The starting design is a 64-residue minibinder that lays its second strand along a strand of an acylphosphatase from a Deltaproteobacteria bacterium, while two binder helices cover the neighbouring sheet and helix surface.

Target: MRENDKKAFRFKVTGRVQGVAYRYYAQKKANELGVNGWIRNLSDGSVEGVVEGEEDAAIGFITWCKEGPRMAIVESIDIEPIEVEGFTEFSIKS

Starting design: EPVPPGFVRKGKWRASFPFYIYLARRLRDPRTSPRVRAFAREIVRNNRRLIEREFRRRGLPVPR

Co-folded model of the target and the binder:
């Protein structure tokens, strides 16, 4: 729970987003921006996760997710605001 | 070309209705940063008809 105006969002990215190091580069970007959360592959070929942090940084991360890494082809991104959970790192769950 | 709700061509935003409400609140807040304000304006503009319809249907002030 944060007094720092932290925001949190669930995201889901579809397209050619698995097998292109998406989660690796997302974690690298999250660490660069100072946001926390997690990311995982889904069995339907999409990638989902949570980003939590200062609003500008979290929005910057979401903006990056639209582009993704060089080999990715992002067809859509879904976003939903959620309550802050207090993540302390950005982890890859699968 | 029109894209079905929830589908985009490469790199397009799609959001749940709660995210549109979040963005509308951020646009009304004078303390919202320039980056977040620009982001919110882009999303609202690209989904203008849907947002106007759904906000009016719910009795919510239409953003901008």
């Amino acid at each position: 729970m944060r007094e720092n105006d932290k925001k949190a969002f669930r995201f889901k990215v579809t397209g050619r987003v698995q097998g292109v190091a998406y989660r690796y580069y997302a974690q690298k970007k999250a660490n660069e921006l100072g946001v926390n959360g997690w990311i995982r592959n889904l069995s339907d070929g999409s990638v989902e996760g949570v980003v939590e942090g200062e609003e500008d940084a979290a929005i910057g991360f979401i903006t990056w997710c639209k582009e993704g890494p060089r080999m990715a082809i992002v067809e859509s991104i879904d976003i939903e605001p959620i309550e802050v959970e207090g993540f302390t790192e950005f982890s890859i769950k699968s | 070309e029109p894209v079905p709700p929830g589908f985009v061509r490469k790199g397009k935003w799609r959001a749940s209705f709660p995210f549109y409400i979040y963005l509308a609140r951020r646009l009304r807040d004078p303390r919202t940063s320039p980056r977040v304000r620009a982001f919110a304006r882009e999303i609202v503009r690209n989904n203008r008809r849907l947002i106007e319809r759904e906000f009016r249907r719910r009795g919510l002030p239409v953003p901008r």

Binder R14 and S16 pair with the target backbone at I77 and I79. The binder's W13, F19, Y22 and F39 lie over a hydrophobic patch that includes target F9, I59, I62 and I79, and its R26 and S33 meet target E55 and D56 at the rim. Every structure and binding effect here comes from a computer model's assessment of the interface, not from measurement. Each mutant is built on the best design so far, which I call the parent.

The first mutant is K10R+R14K+R26E. In the parent, K10 grazes target V74 and E75, while R14 and R26 form salt bridges with target D78 and E55, respectively. Compared with the parent, this binder shows a loss of predicted affinity, so it is dropped. K14 keeps the strand pairing but not the bridge, and E26 pairs with target R2 while sitting near the like charge of E55. Either change could contribute, and this mutant cannot separate them.

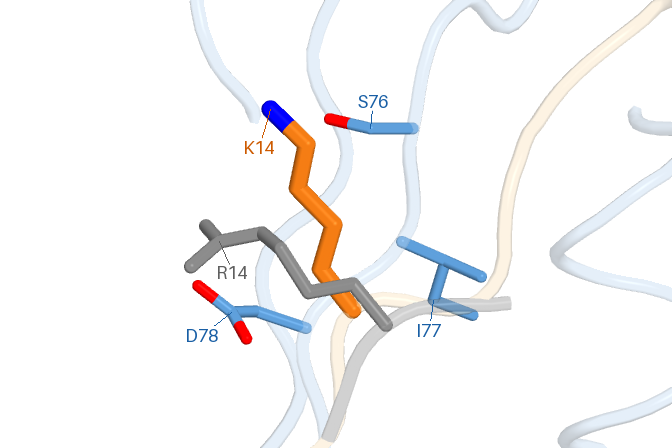
R14K beside target S76, I77 and D78, with the old side chain gray, the new one orange and target residues blue. Dashes in these pictures mark polar contacts in a single prediction; only those that persist from model to model count as bonds in the text.

G11Y replaces a loop glycine whose backbone hydrogen-bonds to target K66. The swap seems inconsequential for predicted binding, and the parent stays. The tyrosine rests against target K66 without that bond, so one modest contact may simply replace another.

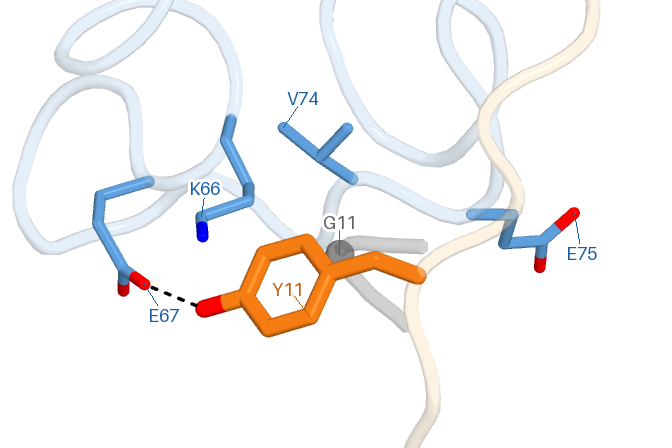
G11Y with target K66, E67, V74 and E75.

In K12R+A15L+A24F, the old K12 only brushes target K66 and E75 to I77, A15 hardly reaches target I79, and A24 in the first helix has no lasting contact. The predicted outcome against the parent is a gain, and all three swaps carry forward. R12 makes backbone hydrogen bonds with target E75 and I77, and L15 sits against target I79. Longer strand pairing and better hydrophobic cover are plausible reasons, though no single swap can take the credit.

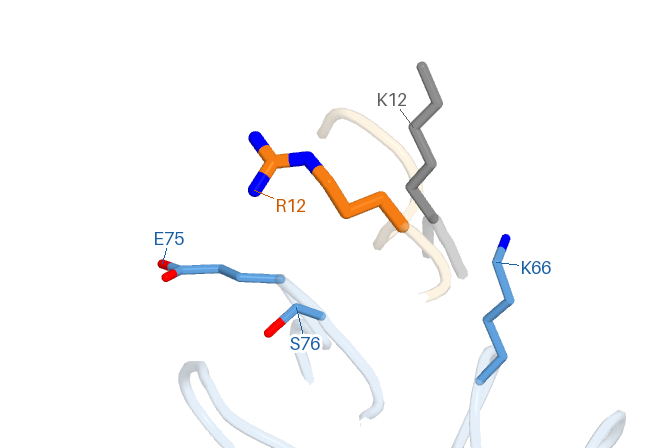
K12R with target K66, E75 and S76.

L27A trims a first-helix leucine that has no persistent contact with the target. The prediction marks this one as probably a worse binder, so L27 stays. The alanine makes no contact either, but binder K10, W13 and F19 lose their contacts with target E67, T63 and I62, respectively. The leucine may help the binder hold its shape.

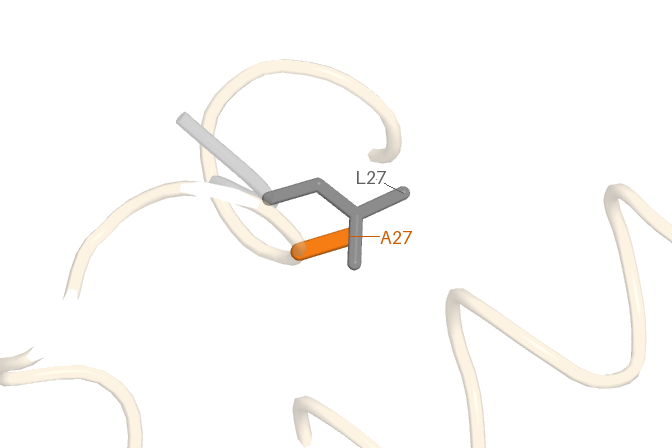
L27A, with no target residue close enough to draw.

G11Y+P18K changes the loop glycine, now hydrogen-bonded to both target K66 and V74, and a first-helix proline resting on target P81. Predicted binding goes down sharply, and the mutant is set aside. Both new side chains reach those same partners, but the backbone bonds at position 11 disappear. G11Y was neutral earlier, which casts suspicion on losing the rigid proline, although the parent has changed since then.

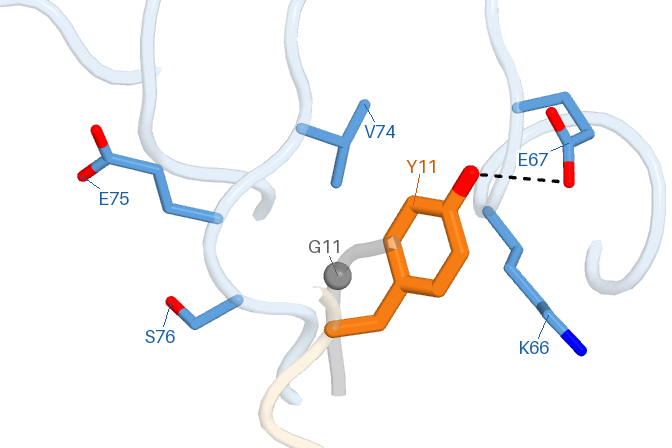
G11Y with target K66, E67, V74, E75 and S76.

L15E puts an acid in place of the strand leucine covering target I79. Relative to the parent, the mutant shows a large loss of predicted affinity, so the leucine is kept. E15 scarcely reaches that isoleucine, and contacts from binder K10 and G11 also vanish. A carboxylate is costly to pull out of water and probably makes a poor neighbour for this nonpolar side chain.

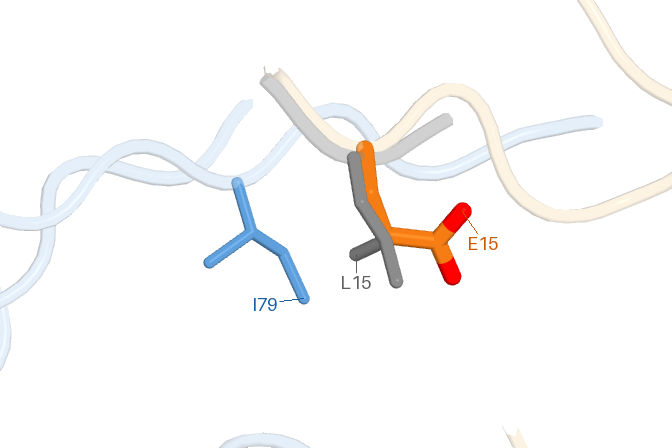
L15E beside target I79.

Next is G11S+R12Q+S16L. G11 bonds to target K66 and V74, R12 pairs with target E75 and I77 and leans on S76, and S16 hydrogen-bonds to the backbone of target I79 and touches E80. The combination appears strongly unfavorable in the model and is discarded. S11 loses the glycine's bonds, Q12 keeps its pairing but leaves target S76, and L16 keeps its pairing but lacks serine's extra hydrogen bond. The loop may prefer glycine's flexibility, or the strand a small hydroxyl, or both.

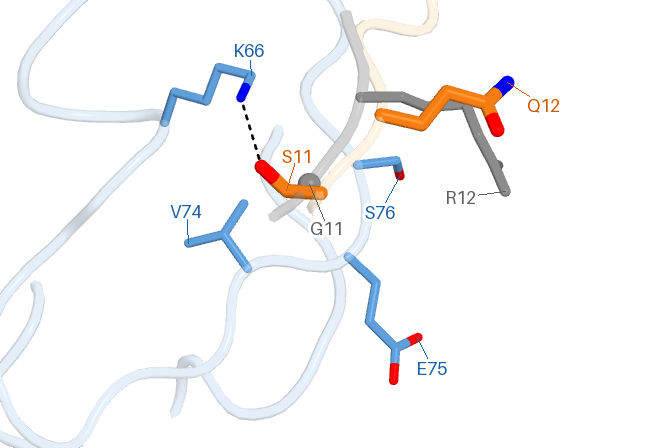
R12Q and G11S with target K66, V74, E75 and S76.

G11Y+F19K+F39Q alters the same loop glycine along with two helix residues: F19, nestled among target F9, I62, I79 and P81, and F39, which lies on target I59. The computed result against the parent is a large loss, and nothing is kept. The model cannot place this binder reliably, so there are no new contacts to read. My main suspect is the charge introduced into the hydrophobic patch at position 19, but that swap is not isolated.

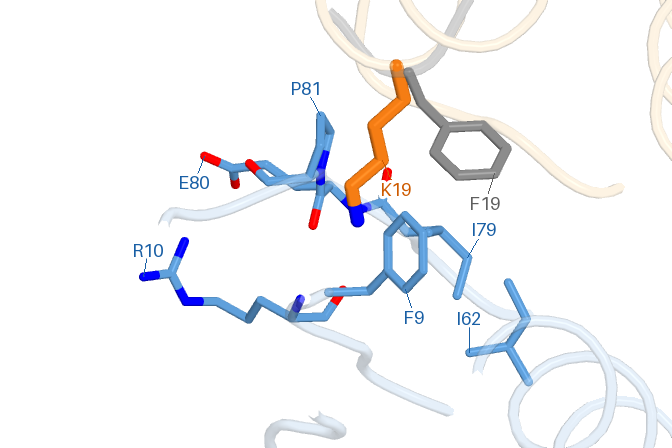
F19K, laid onto the parent's pose, with target F9, R10, I62, I79, E80 and P81.

R12A+Y22N+F39M replaces the arginine beside target S76, the phenylalanine on target I59, and Y22, which lies against target K7 and F9 and hydrogen-bonds to E55. This one reads as probably a much worse binder in the prediction, and the parent stands. Again, no dependable bound arrangement emerges. Shrinking both R12 and Y22 could remove too much contact surface, though there are no contacts to confirm it.

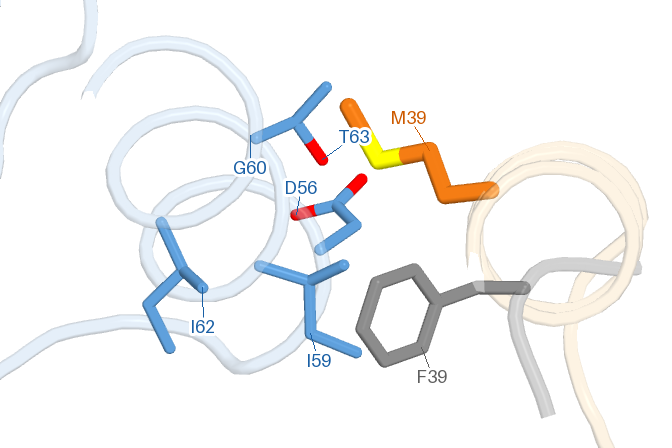
F39M with target D56, I59, G60, I62 and T63.

For K10A+R14Y+Y22W, the parent has K10 bridging to target E67, R14 lying across target S76 and D78, and Y22 meeting target K7, F9 and E55. Modelled binding falls steeply, so these swaps are left behind. A10 loses the bridge, Y14 keeps the strand pairing, and W22 touches target F9, E55 and I59 without the hydrogen bond. Removing positive charge near target D78 or crowding in a larger ring at position 22 could explain it.

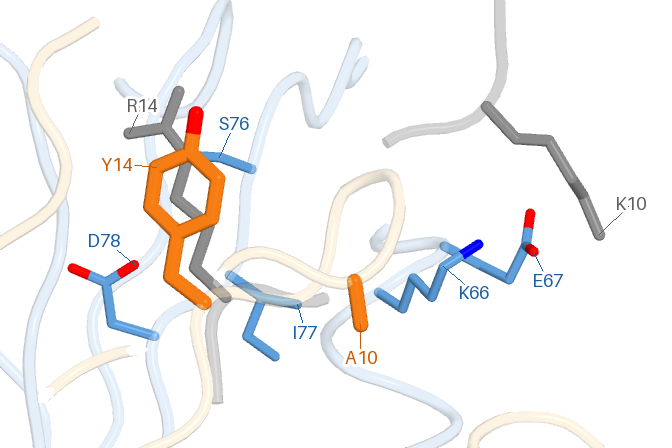
R14Y and K10A with target K66, E67, S76, I77 and D78.

R26N+S33N+F39V changes three residues facing the target helix: R26 bridges to its E55, S33 hydrogen-bonds to its D56, and F39 covers its I59. Next to the parent, this binder shows much lower predicted affinity and is dropped. Both asparagines only skim the target acids, while V39 still reaches target I59. Losing both polar links while shrinking a hydrophobic side chain may loosen this whole side.

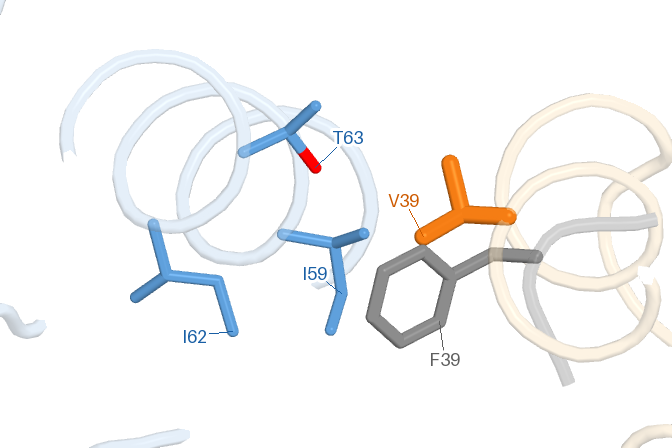
F39V with target I59, I62 and T63.

R9Q changes a first-strand arginine in glancing contact with target V74. It seems to make little difference to predicted binding, and R9 stays. Q9 has no regular partner, and the bridge from binder K10 to target E67 also goes, suggesting that neither contact matters much.

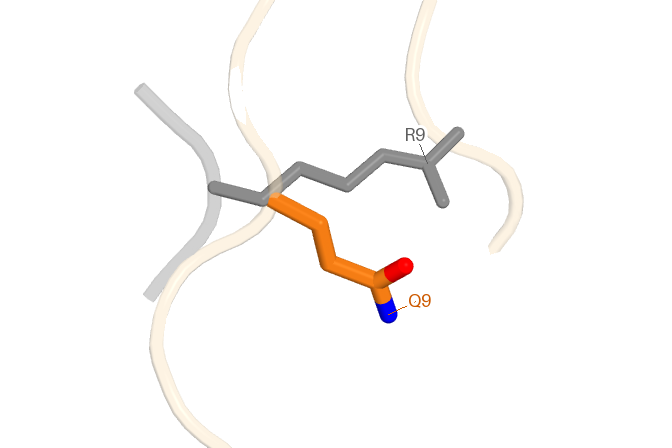
R9Q, with no target residue near enough to show.

K10V+R31G replaces that bridging lysine and a loop arginine with no stable target contact. With the parent as the reference, the predicted outcome is a gain, and this mutant becomes the parent. Neither new residue holds on to the target. Binder F7 now settles on target D78 and E80, while G11 loses its hydrogen bonds and R12 its backbone bond with target E75. Valine suits strands and glycine suits turns, so the binder may seat differently, but the contacts do not clearly explain the gain.

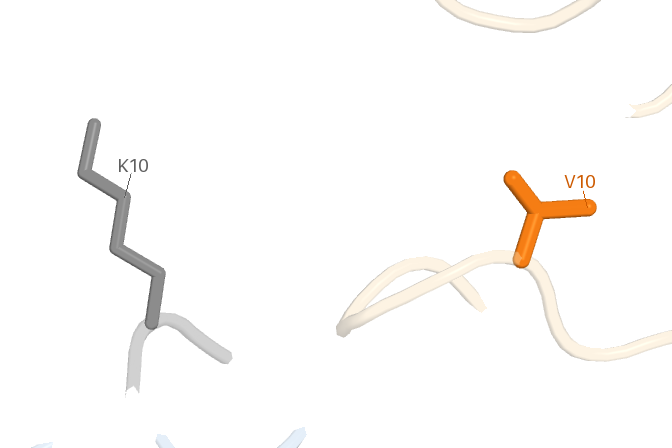
K10V, with the old binder laid onto the new pose and no target residue close enough to draw.

Y20L swaps a first-helix tyrosine that makes no sustained contact with the target. The model's verdict is probably a better binder, and L20 carries forward. The leucine makes no such contact either, so the interface offers no explanation. Its stronger helix preference might help the binder's own fold.

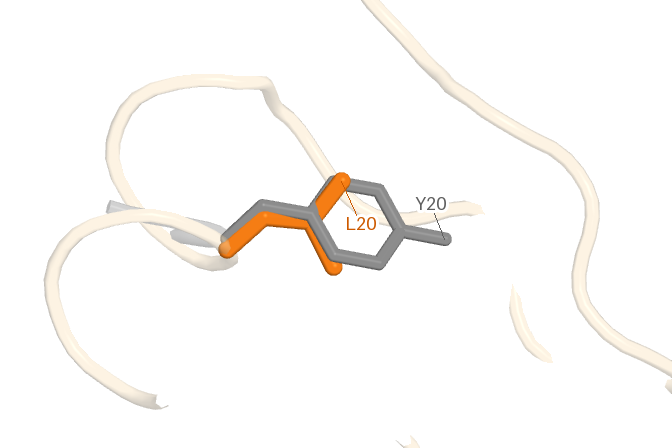
Y20L, with no target residue within drawing distance.

R26E, now on its own, reverses the charge of the arginine bridged to target E55. Predicted binding stays put, and the parent keeps R26. E26 again sits near target E55 and forms a bridge with target R2, which may offset the repulsion. That hints that the first mutant's loss involved its other swaps, though the parent was different.

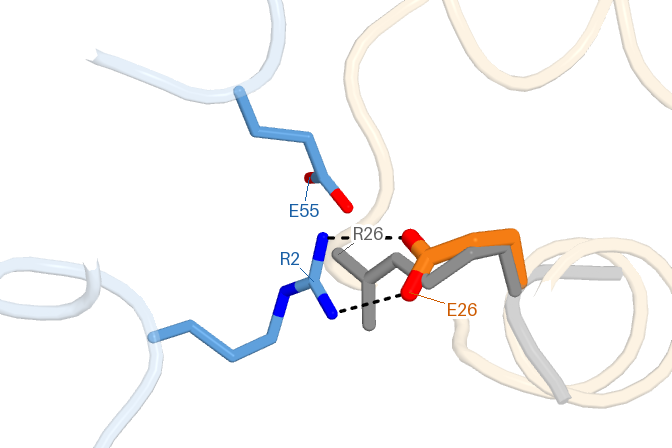
R26E with target R2 and E55.

F39I replaces the second-helix ring lying on target I59. Compared with the parent, the mutant shows essentially no change in predicted affinity and is not adopted. I39 holds the same contact, and binder F19 and Y22 now reach target I59 too. A sizeable aliphatic side chain appears to be enough here.

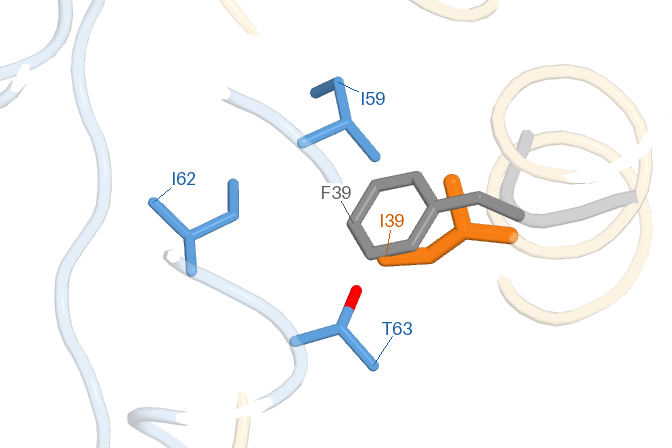
F39I with target I59, I62 and T63.

Y22F removes the hydroxyl from the tyrosine that touches target K7 and F9 and hydrogen-bonds to E55. The swap looks neutral for modelled binding, so Y22 remains. F22 loses the bond and the contact with target K7 but rests against target F9 and E55, suggesting that the ring matters more than the hydroxyl.

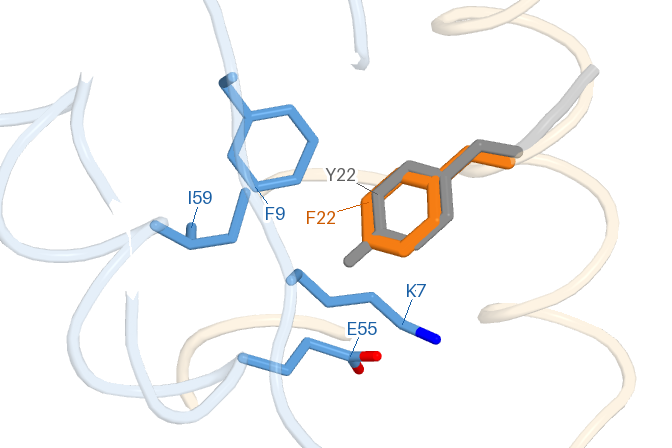
Y22F with target K7, F9, E55 and I59.

The best design overall carries K10V+K12R+A15L+Y20L+A24F+R31G. It has a confidently modelled interface and is predicted to bind far better than the start.

Final design: EPVPPGFVRVGRWRLSFPFLIYLFRRLRDPGTSPRVRAFAREIVRNNRRLIEREFRRRGLPVPR

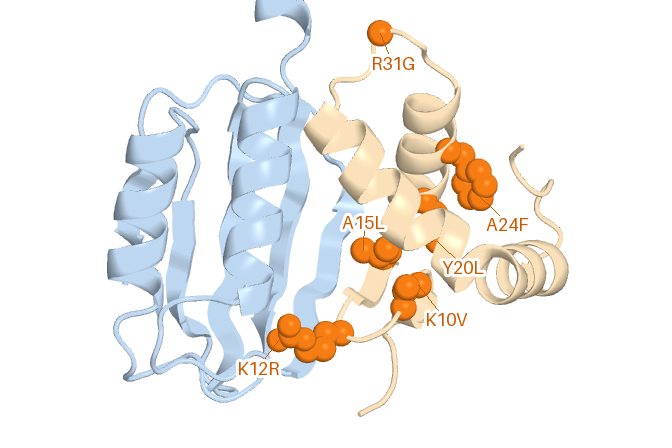
The whole final complex, with the target pale blue, the binder pale orange and side chains that differ from the start as orange spheres.

For this target, the predictions favor a binder whose residues 12 to 16 pair with the backbone at target I77 and I79. The best version has R12 reaching target E67, R14 beside target D78, a small polar S16, and hydrophobic W13 and L15 over target I79. The evidence for an individual side chain is clearest at position 15.

The binder's helices supply the rest of the hydrophobic cover: P18 on target P81, F19 in the middle of the patch, tyrosine or phenylalanine at 22, and phenylalanine or isoleucine at 39. At the rim, binder position 26 accepts arginine or glutamate, each finding a salt-bridge partner. Away from the interface, the predictions favor leucine at 20 and 27, and V10 together with G31.

They disfavor an acid at binder position 15 and alanine at 27. They also disfavor combinations that make the interface aromatics polar, replace G11 along with P18 or with R12 and S16, or weaken the contacts to target E55, D56 and I59 all at once.